Client: The target is a HEAT repeat domain-containing protein from Bacteroidota.

Target sequence: MTKAESIKKLLHSNVKEQIVEGLKEFEQHRFVELIPELLHLYEQNDDDINRIIIFLLTNMKQKNGVDILVQSLKTLSSLNKHPELIRVCWENGLNYSSYLDFFAELFTQSSYEIALEAFTVIEENIENANQQQVEACIKVLQNAENNISPMLQSLYKELMLLLEHRINSY

Starting nanobody: QVQLVESGGGLVQAGGSLRLSCAASRSRLSDYLVGWYRQAPGKQRELVADITRSGNTNYADSVKGRFTIARDNAKNTAYLQMNSLKPEDTAVYYCNAALDRDLGFGLWGQGTQVTVSS

Backbone model:
Amino acid sequence: MTKAESIKKLLHSNVKEQIVEGLKEFEQHRFVELIPELLHLYEQNDDDINRIIIFLLTNMKQKNGVDILVQSLKTLSSLNKHPELIRVCWENGLNYSSYLDFFAELFTQSSYEIALEAFTVIEENIENANQQQVEACIKVLQNAENNISPMLQSLYKELMLLLEHRINSY
Amino acid sequence: QVQLVESGGGLVQAGGSLRLSCAASRSRLSDYLVGWYRQAPGKQRELVADITRSGNTNYADSVKGRFTIARDNAKNTAYLQMNSLKPEDTAVYYCNAALDRDLGFGLWGQGTQVTVSS
């Protein structure tokens, strides 16, 4: 049994002490393919386990974990209840510039709390983005303009100004 | 990448005071139990003080009444005020941000030297 398989079994054990042991092993080995397993655990809504998962994802240093994390977030049906999972994406300091359009979609479709976190991810990554990535982000926002919640109008304007300034710098 | 940066260490005369700071980047220090540990040459690292997320404090007996731990979540910083310093307080002081006392998940700073001359 590989180390990754043994960690996965601990995470699936339904025994809190074994789950925590699996999370300690994850911290030591940092197998990015196990990120989907962390997000499945997150949906079990144990506060202690979820605080550990947020810590692990916030301290993720592996650049190759970005794609896996974003794809896992895209499939998470409860994402709109967890602004802290979006916050991870700007707190861990990794490069999410390839996903500005995803965070723009979250901004337009979500509560104020999620939208603010998505805005922050875009803001923190805009300098790393190429022109095509910024253009894709703008298109998502423009397509949603007529459906933007009144609560988000000021933040929407700020986001569009930020992106338009970046476009002019290419 | 979360990092803790300690500052405020240095050389001070016995009876003097120093204030150590621990600043976090990118992470919310408010999510953590924050502690100060120290390690003198040839000794084990020992807890000096900690402060919970709700603000409850705990102190080693050797520093009670002389040291005060505080946090300022708005500045994302924690402090250790050290008064009435003694030569036995000489050590490297480390900031720790932990999820709790027992789970073993946490971050350490690099440490700052405190030297108390007699």
């Amino acid at each position: 049994m590989t180390k990754a398989e043994s960690i996965k079994k601990l995470l699936h054990s339904n025994v809190k002490e074994q789950i925590v042991e699996g999370l300690k092993e994850f911290e030591q080995h940092r197998f990015v393919e196990l990120i989907p397993e962390l997000l499945h655990l997150y949906e079990q809504n144990d506060d202690d386990i979820n605080r550990i998962i947020i810590f692990l994802l916030t301290n993720m240093k592996q650049k190759n974990g970005v794609d896996i994390l974003v794809q896992s977030l895209k499939t998470l049906s409860s994402l709109n209840k967890h602004p802290e999972l979006i916050r991870v994406c700007w707190e861990n300091g990794l490069n999410y510039s390839s996903y500005l359009d995803f965070f723009a979609e979250l901004f337009t479709q979500s509560s104020y709390e999620i939208a603010l976190e998505a805005f922050t991810v875009i803001e923190e990554n805009i300098e790393n983005a190429n022109q095509q990535q910024v253009e894709a982000c703008i298109k998502v926002l423009q397509n949603a303009e007529n459906n933007i919640s009144p609560m988000l109008q000021s933040l929407y304007k700020e986001l569009m100004l930020l992106l338009e300034h970046r476009i002019n710098s290419y | 990448q979360v990092q803790l940066v300690e500052s405020g260490g240095g050389l001070v005369q016995a009876g003097g005071s120093l204030r150590l700071s621990c600043a976090a980047s990118r992470s919310r220090l408010s999510d953590y139990l924050v502690g100060w540990y120290r390690q003198a040459p040839g000794k084990q690292r020992e807890l000096v003080a900690d402060i919970t997320r709700s603000g409850n404090t705990n102190y080693a007996d050797s520093v009670k009444g002389r040291f005060t731990i505080a946090r300022d979540n708005a500045k994302n910083t924690a402090y250790l005020q050290m008064n009435s310093l003694k030569p036995e307080d000489t050590a490297v002081y480390y900031c720790n941000a932990a999820l709790d006392r027992d789970l073993g998940f946490g971050l350490w700073g690099q440490g700052t030297q405190v030297t108390v001359s007699s």

Consultant: All the structures and outcomes we discuss are computed, and none comes from an experiment.

Client: Numbering sequentially along each chain, the first mutant changes the nanobody's D to H at position 31, L to Y at 99 and G to W at 106. How does it fare?

Consultant: The combination is predicted to be strongly deleterious. In the starting design, our reference for now, the backbone of D31 in CDR1 hydrogen-bonds to target R51. In CDR3, L99 rests against target R51, I52 and F55, while G106 grazes F55. The mutant has no reliable placement. Added bulk may be responsible, but no single substitution can be blamed.

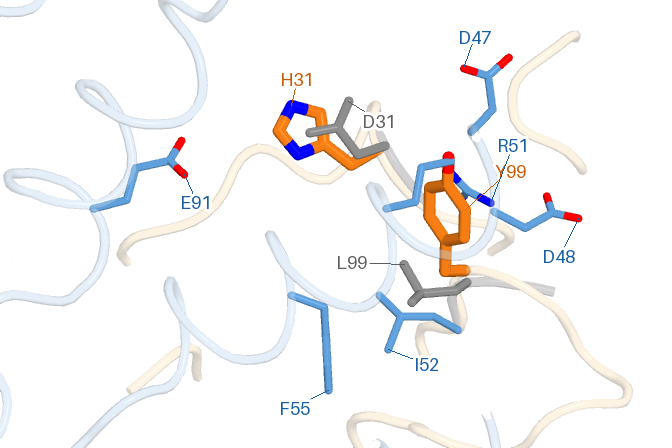
L99Y and D31H overlaid on the earlier pose near target R51, I52 and F55, with old side chains gray, new ones orange and target residues blue. Throughout, dashed lines are the polar contacts of just the one model drawn; only those that persist from model to model count as bonds in the text.

Client: What about L to F at position 99 alone?

Consultant: That is also predicted to be strongly deleterious. Leucine lies against target R51, I52 and F55, with its backbone hydrogen-bonded to R51. Phenylalanine keeps the hydrophobic character, yet the complex becomes uncertain, so the rigid ring may fit poorly in this background.

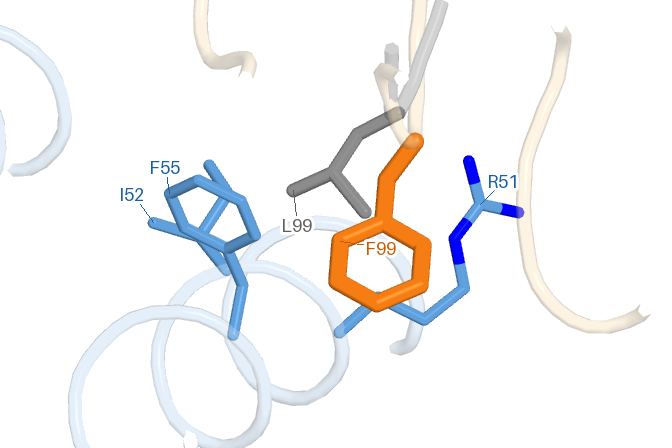
L99F beside target R51, I52 and F55.

Client: And G to N at position 104 with G to S at 106?

Consultant: This pair is predicted to be beneficial and becomes the reference. Within CDR3, G104 has no consistent partner, whereas N104 leans on target K24. S106 only grazes target F55, as the glycine did. The new contact could help, as could a less flexible loop, but the substitutions are not tested separately.

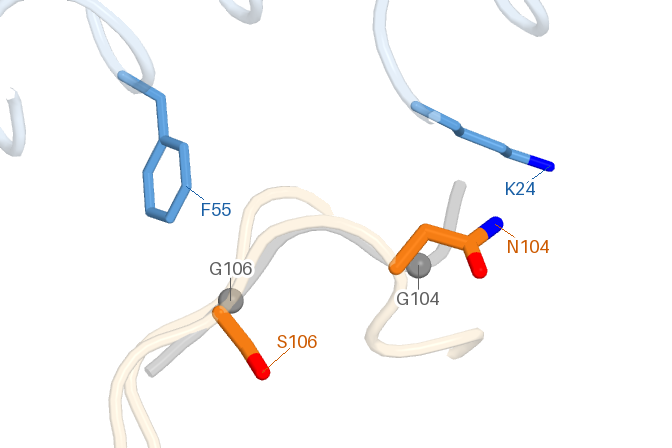
G104N and G106S with target K24 and F55.

Client: Next is L to A at position 107.

Consultant: The substitution is predicted to be beneficial, so we carry it forward. L107 in CDR3 sits against target F55, which alanine hardly reaches, and the binder's L99 loses F55 too. However, framework residue Q1 gains contact with target N59 and hydrogen bonds to the backbones of target T58 and M60. The smaller side chain perhaps lets the nanobody's N-terminus settle closer.

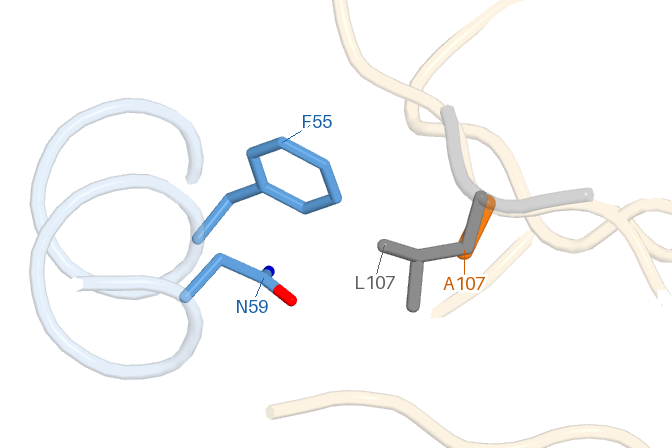
L107A near target F55 and N59.

Client: Does N to S at position 56 matter?

Consultant: It is predicted to be neutral. Neither asparagine nor serine at this CDR2 position keeps in touch with the target, which plausibly explains the indifference. The reference retains N56.

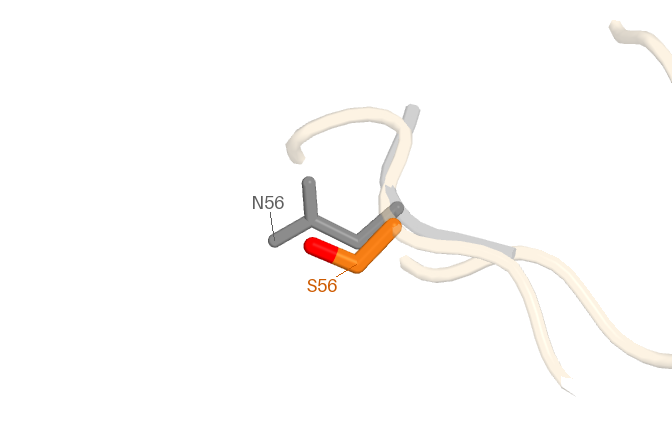
N56S, with no target residue near enough to draw.

Client: How about T to S at position 52 of the nanobody?

Consultant: Again the prediction is neutral, and the reference stands. This CDR2 residue has no lasting target contact with or without threonine's methyl group.

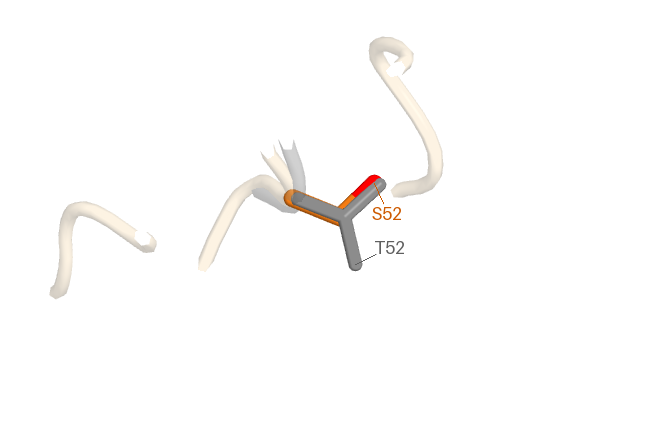
T52S, with no target residue close enough to show.

Client: Suppose we combine D to S at position 31, N to S at 56 and L to F at 99.

Consultant: Together they are predicted to be beneficial, and all enter the reference. S31 preserves the backbone hydrogen bond to target R51, and S56 stays clear of the interface. F99 keeps leucine's contacts with target R51 and I52 and extends to D48. Elsewhere, binder R26 meets target W90, and binder R53 forms a salt bridge with target D47.

F99 was deleterious in the starting design, so context evidently matters. The earlier CDR3 substitutions may make room for the ring, or removing the charge of D31 may ease the approach to the target's acidic D47 and D48. This mutant cannot separate those explanations.

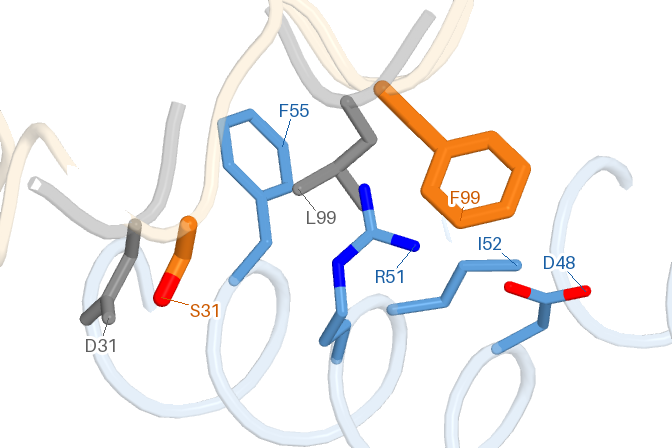
L99F and D31S with target D48, R51, I52 and F55.

Client: What follows from R to W at position 28, F to V at 105 and A to T at 107?

Consultant: A strongly deleterious effect is predicted. In the reference, R28 in CDR1 touches target R87, A107 skims target F55, and F105 in CDR3 nestles among target L23, K24, E27, I52, F55 and L56. The mutant cannot be placed with confidence. Valine would fill less of that largely hydrophobic site, although the other substitutions may contribute.

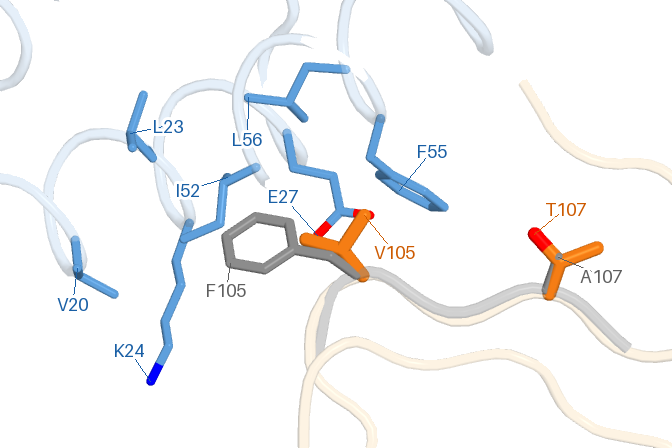
F105V and A107T superimposed on the earlier pose, with target L23, I52, F55 and L56 among the residues shown.

Client: And R to K at position 53?

Consultant: Although conservative, it is predicted to be deleterious, and we keep arginine. Both side chains at this CDR2 position lie against the positively charged target R51, but only arginine makes the salt bridge to target D47. Lysine seems to keep the repulsion without the compensating attraction.

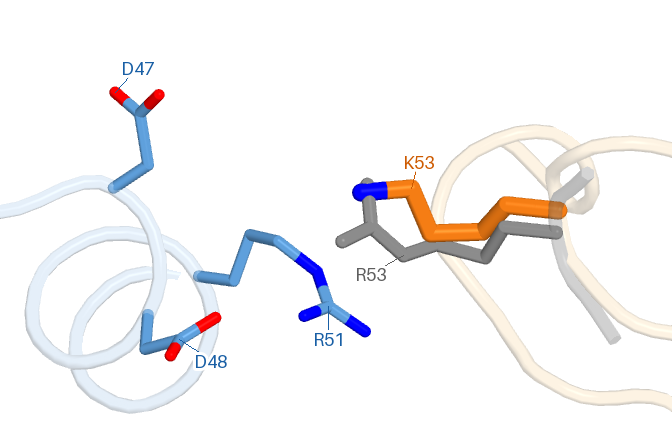
R53K near target D47, D48 and R51.

Client: What does F to L at position 105 do?

Consultant: It is predicted to be strongly deleterious by itself. Phenylalanine spans the site from target L23 across to I52, F55 and L56, while the leucine mutant has no dependable pose. Hydrophobicity alone appears insufficient, and the ring's size and flat shape probably matter.

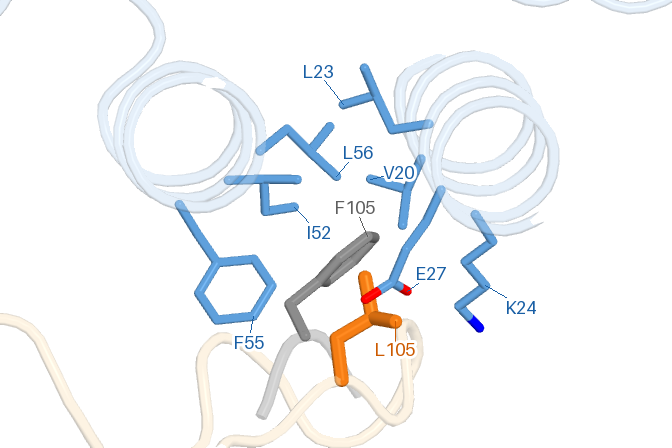
F105L laid over the earlier pose, among target L23, K24, E27, I52, F55 and L56.

Client: Now take S to I at position 31 with F to Y at 99.

Consultant: This mutant is predicted to be strongly deleterious. I31 touches target F55 but loses serine's backbone hydrogen bond to target R51. Y99 still lies against target R51 and I52, and now hydrogen-bonds to the backbone of target D48. The lost bond to R51 or the cost of accommodating a hydroxyl could outweigh these gains, so either substitution may be responsible.

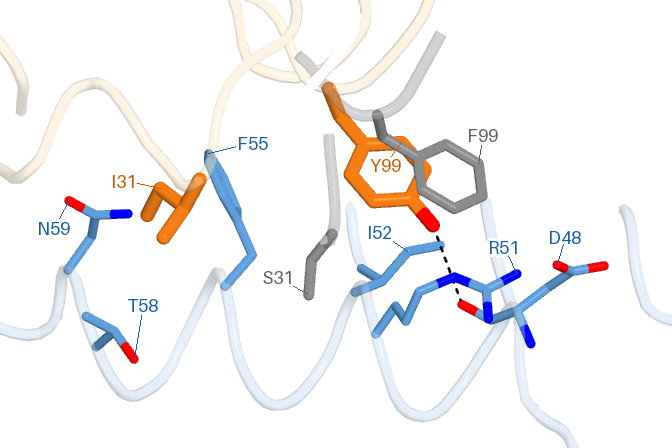
F99Y and S31I with target D48, R51, I52 and F55.

Client: How do F to R at position 105 and S to N at 106 compare?

Consultant: They are predicted to be strongly deleterious, leaving the binding mode unresolved. Arginine brings a charge to the site where phenylalanine meets target L23, I52 and L56, a likely mismatch even with target E27 nearby. S106 only brushes target F55, and the effect of replacing it is not isolated.

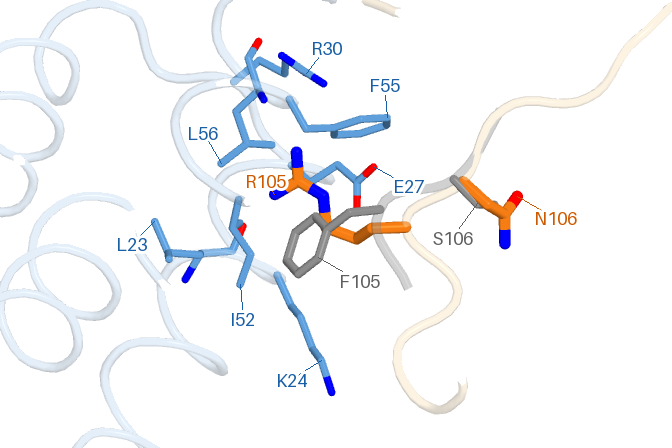
F105R and S106N mapped onto the earlier pose, near target L23, E27, I52, F55 and L56.

Client: What about S to Y at position 31, F to R at 99 and F to P at 105?

Consultant: The set is predicted to be strongly deleterious, and the nanobody adopts a different pose. Y31 leaves target R51 for the area around W90 and hydrogen-bonds to target E124. R99 forms a salt bridge with target E117 and hydrogen bonds with target T120 and the L116 backbone, but sits near the positive target R87. P105 has no stable partner. The new polar contacts apparently cannot replace what both phenylalanines provided.

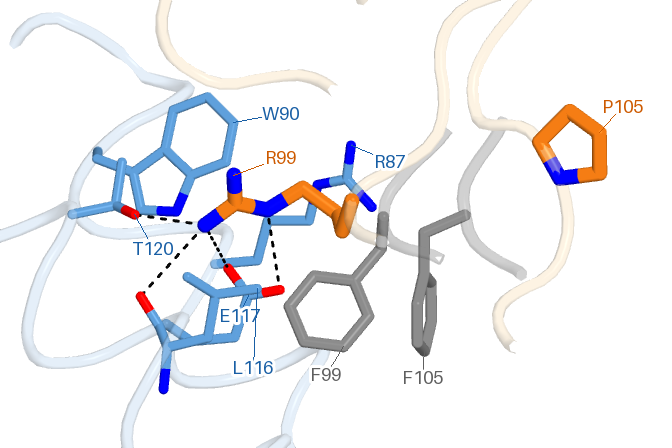
F99R and F105P, with the old binder laid onto the new pose near target R87, W90, L116, E117 and T120.

Client: And R to H at position 28, S to Y at 106 and A to I at 107?

Consultant: Here too the change is predicted to be strongly deleterious, with no trustworthy pose. Histidine replaces the arginine touching target R87, and larger side chains replace the small ones skirting target F55. Crowding would fit the earlier benefit of shrinking residue 107, but position 28 could matter as much.

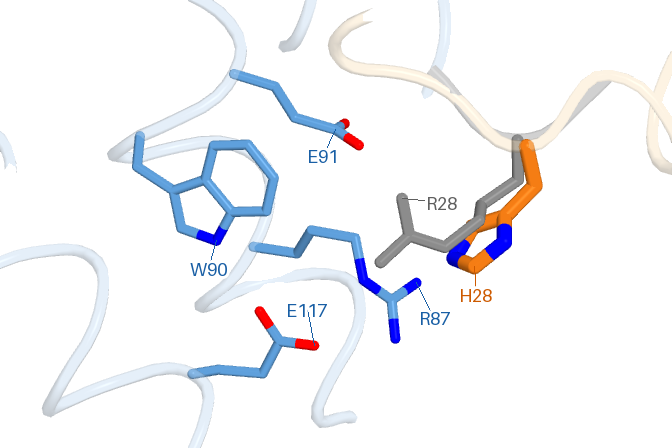
R28H overlaid on the earlier pose beside target R87, W90, E91 and E117.

Client: What happens with F to I at position 105 and A to V at 107?

Consultant: The pair is predicted to be strongly deleterious, and the docking is again uncertain. Isoleucine removes the ring from the site around target I52 and L56, while valine adds bulk beside target F55. The leucine result suggests that losing the ring could be enough.

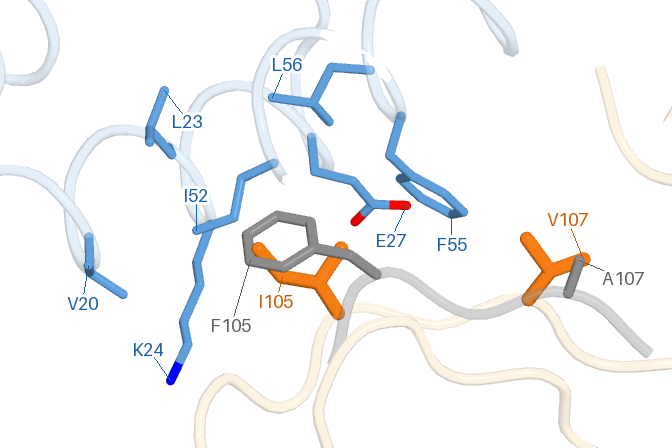
F105I and A107V with target L23, I52, F55 and L56.

Client: And R to S at position 28 on its own?

Consultant: Serine there is predicted to be strongly deleterious, with no convincing complex. R28 lies against target R87, so removing it might seem to relieve repulsion, and the contacts do not explain the result. Arginine may support the shape of CDR1 or complement the acidic target residues nearby.

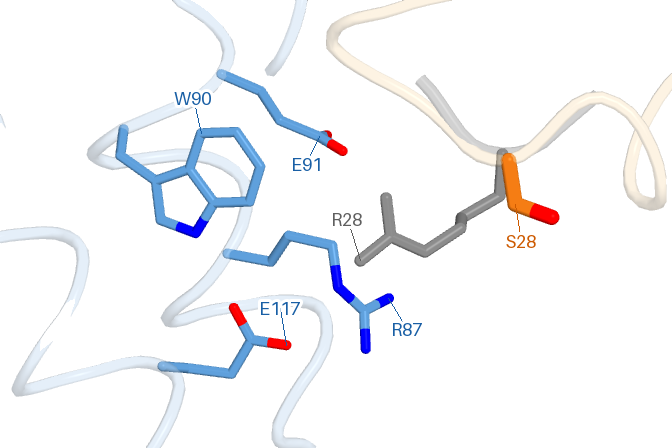
R28S superimposed on the earlier pose near target R87, W90, E91 and E117.

Client: Which design is best overall?

Consultant: The current reference, with S31, S56, F99, N104, S106 and A107. It is predicted to be a large improvement on the start, with a confidently modelled interface.

Final sequence: QVQLVESGGGLVQAGGSLRLSCAASRSRLSSYLVGWYRQAPGKQRELVADITRSGSTNYADSVKGRFTIARDNAKNTAYLQMNSLKPEDTAVYYCNAAFDRDLNFSAWGQGTQVTVSS

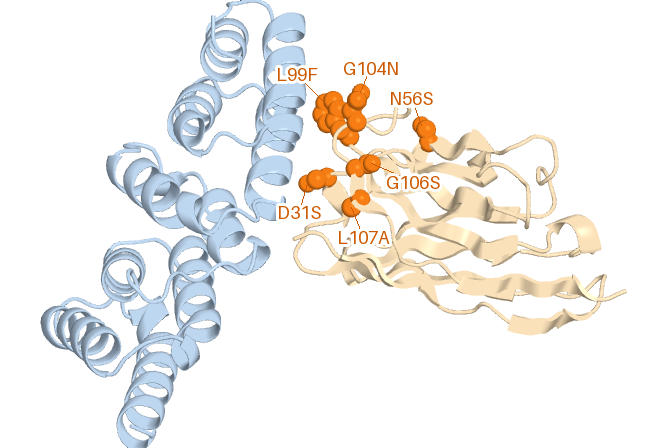
The final complex, with the target pale blue, the binder pale orange and side chains that differ from the start as orange spheres.

Client: So what does this target want from a binder?

Consultant: The predictions favor phenylalanine at binder position 105, filling the site around target L23, I52, F55 and L56. They also favor arginine at 53 to pair with target D47, and arginine at 28 beside target R87. Phenylalanine at 99 suits target D48, R51 and I52 in the final background, alongside a small residue at 31 whose backbone bonds to R51.

Asparagine at 104 against target K24, serine at 106 and alanine at 107 complete the preferred CDR3. Around these, binder Q1 and V2 meet target N59, Y32 touches target F55, and R26 reaches target W90, E91 and E124. Binder positions 52 and 56 tolerate serine.

The predictions argue against aliphatic or charged replacements at 105, lysine at 53 and giving up R28. Bulky residues at 31, 106 and 107 also look unfavorable, though most of that evidence comes from combined substitutions.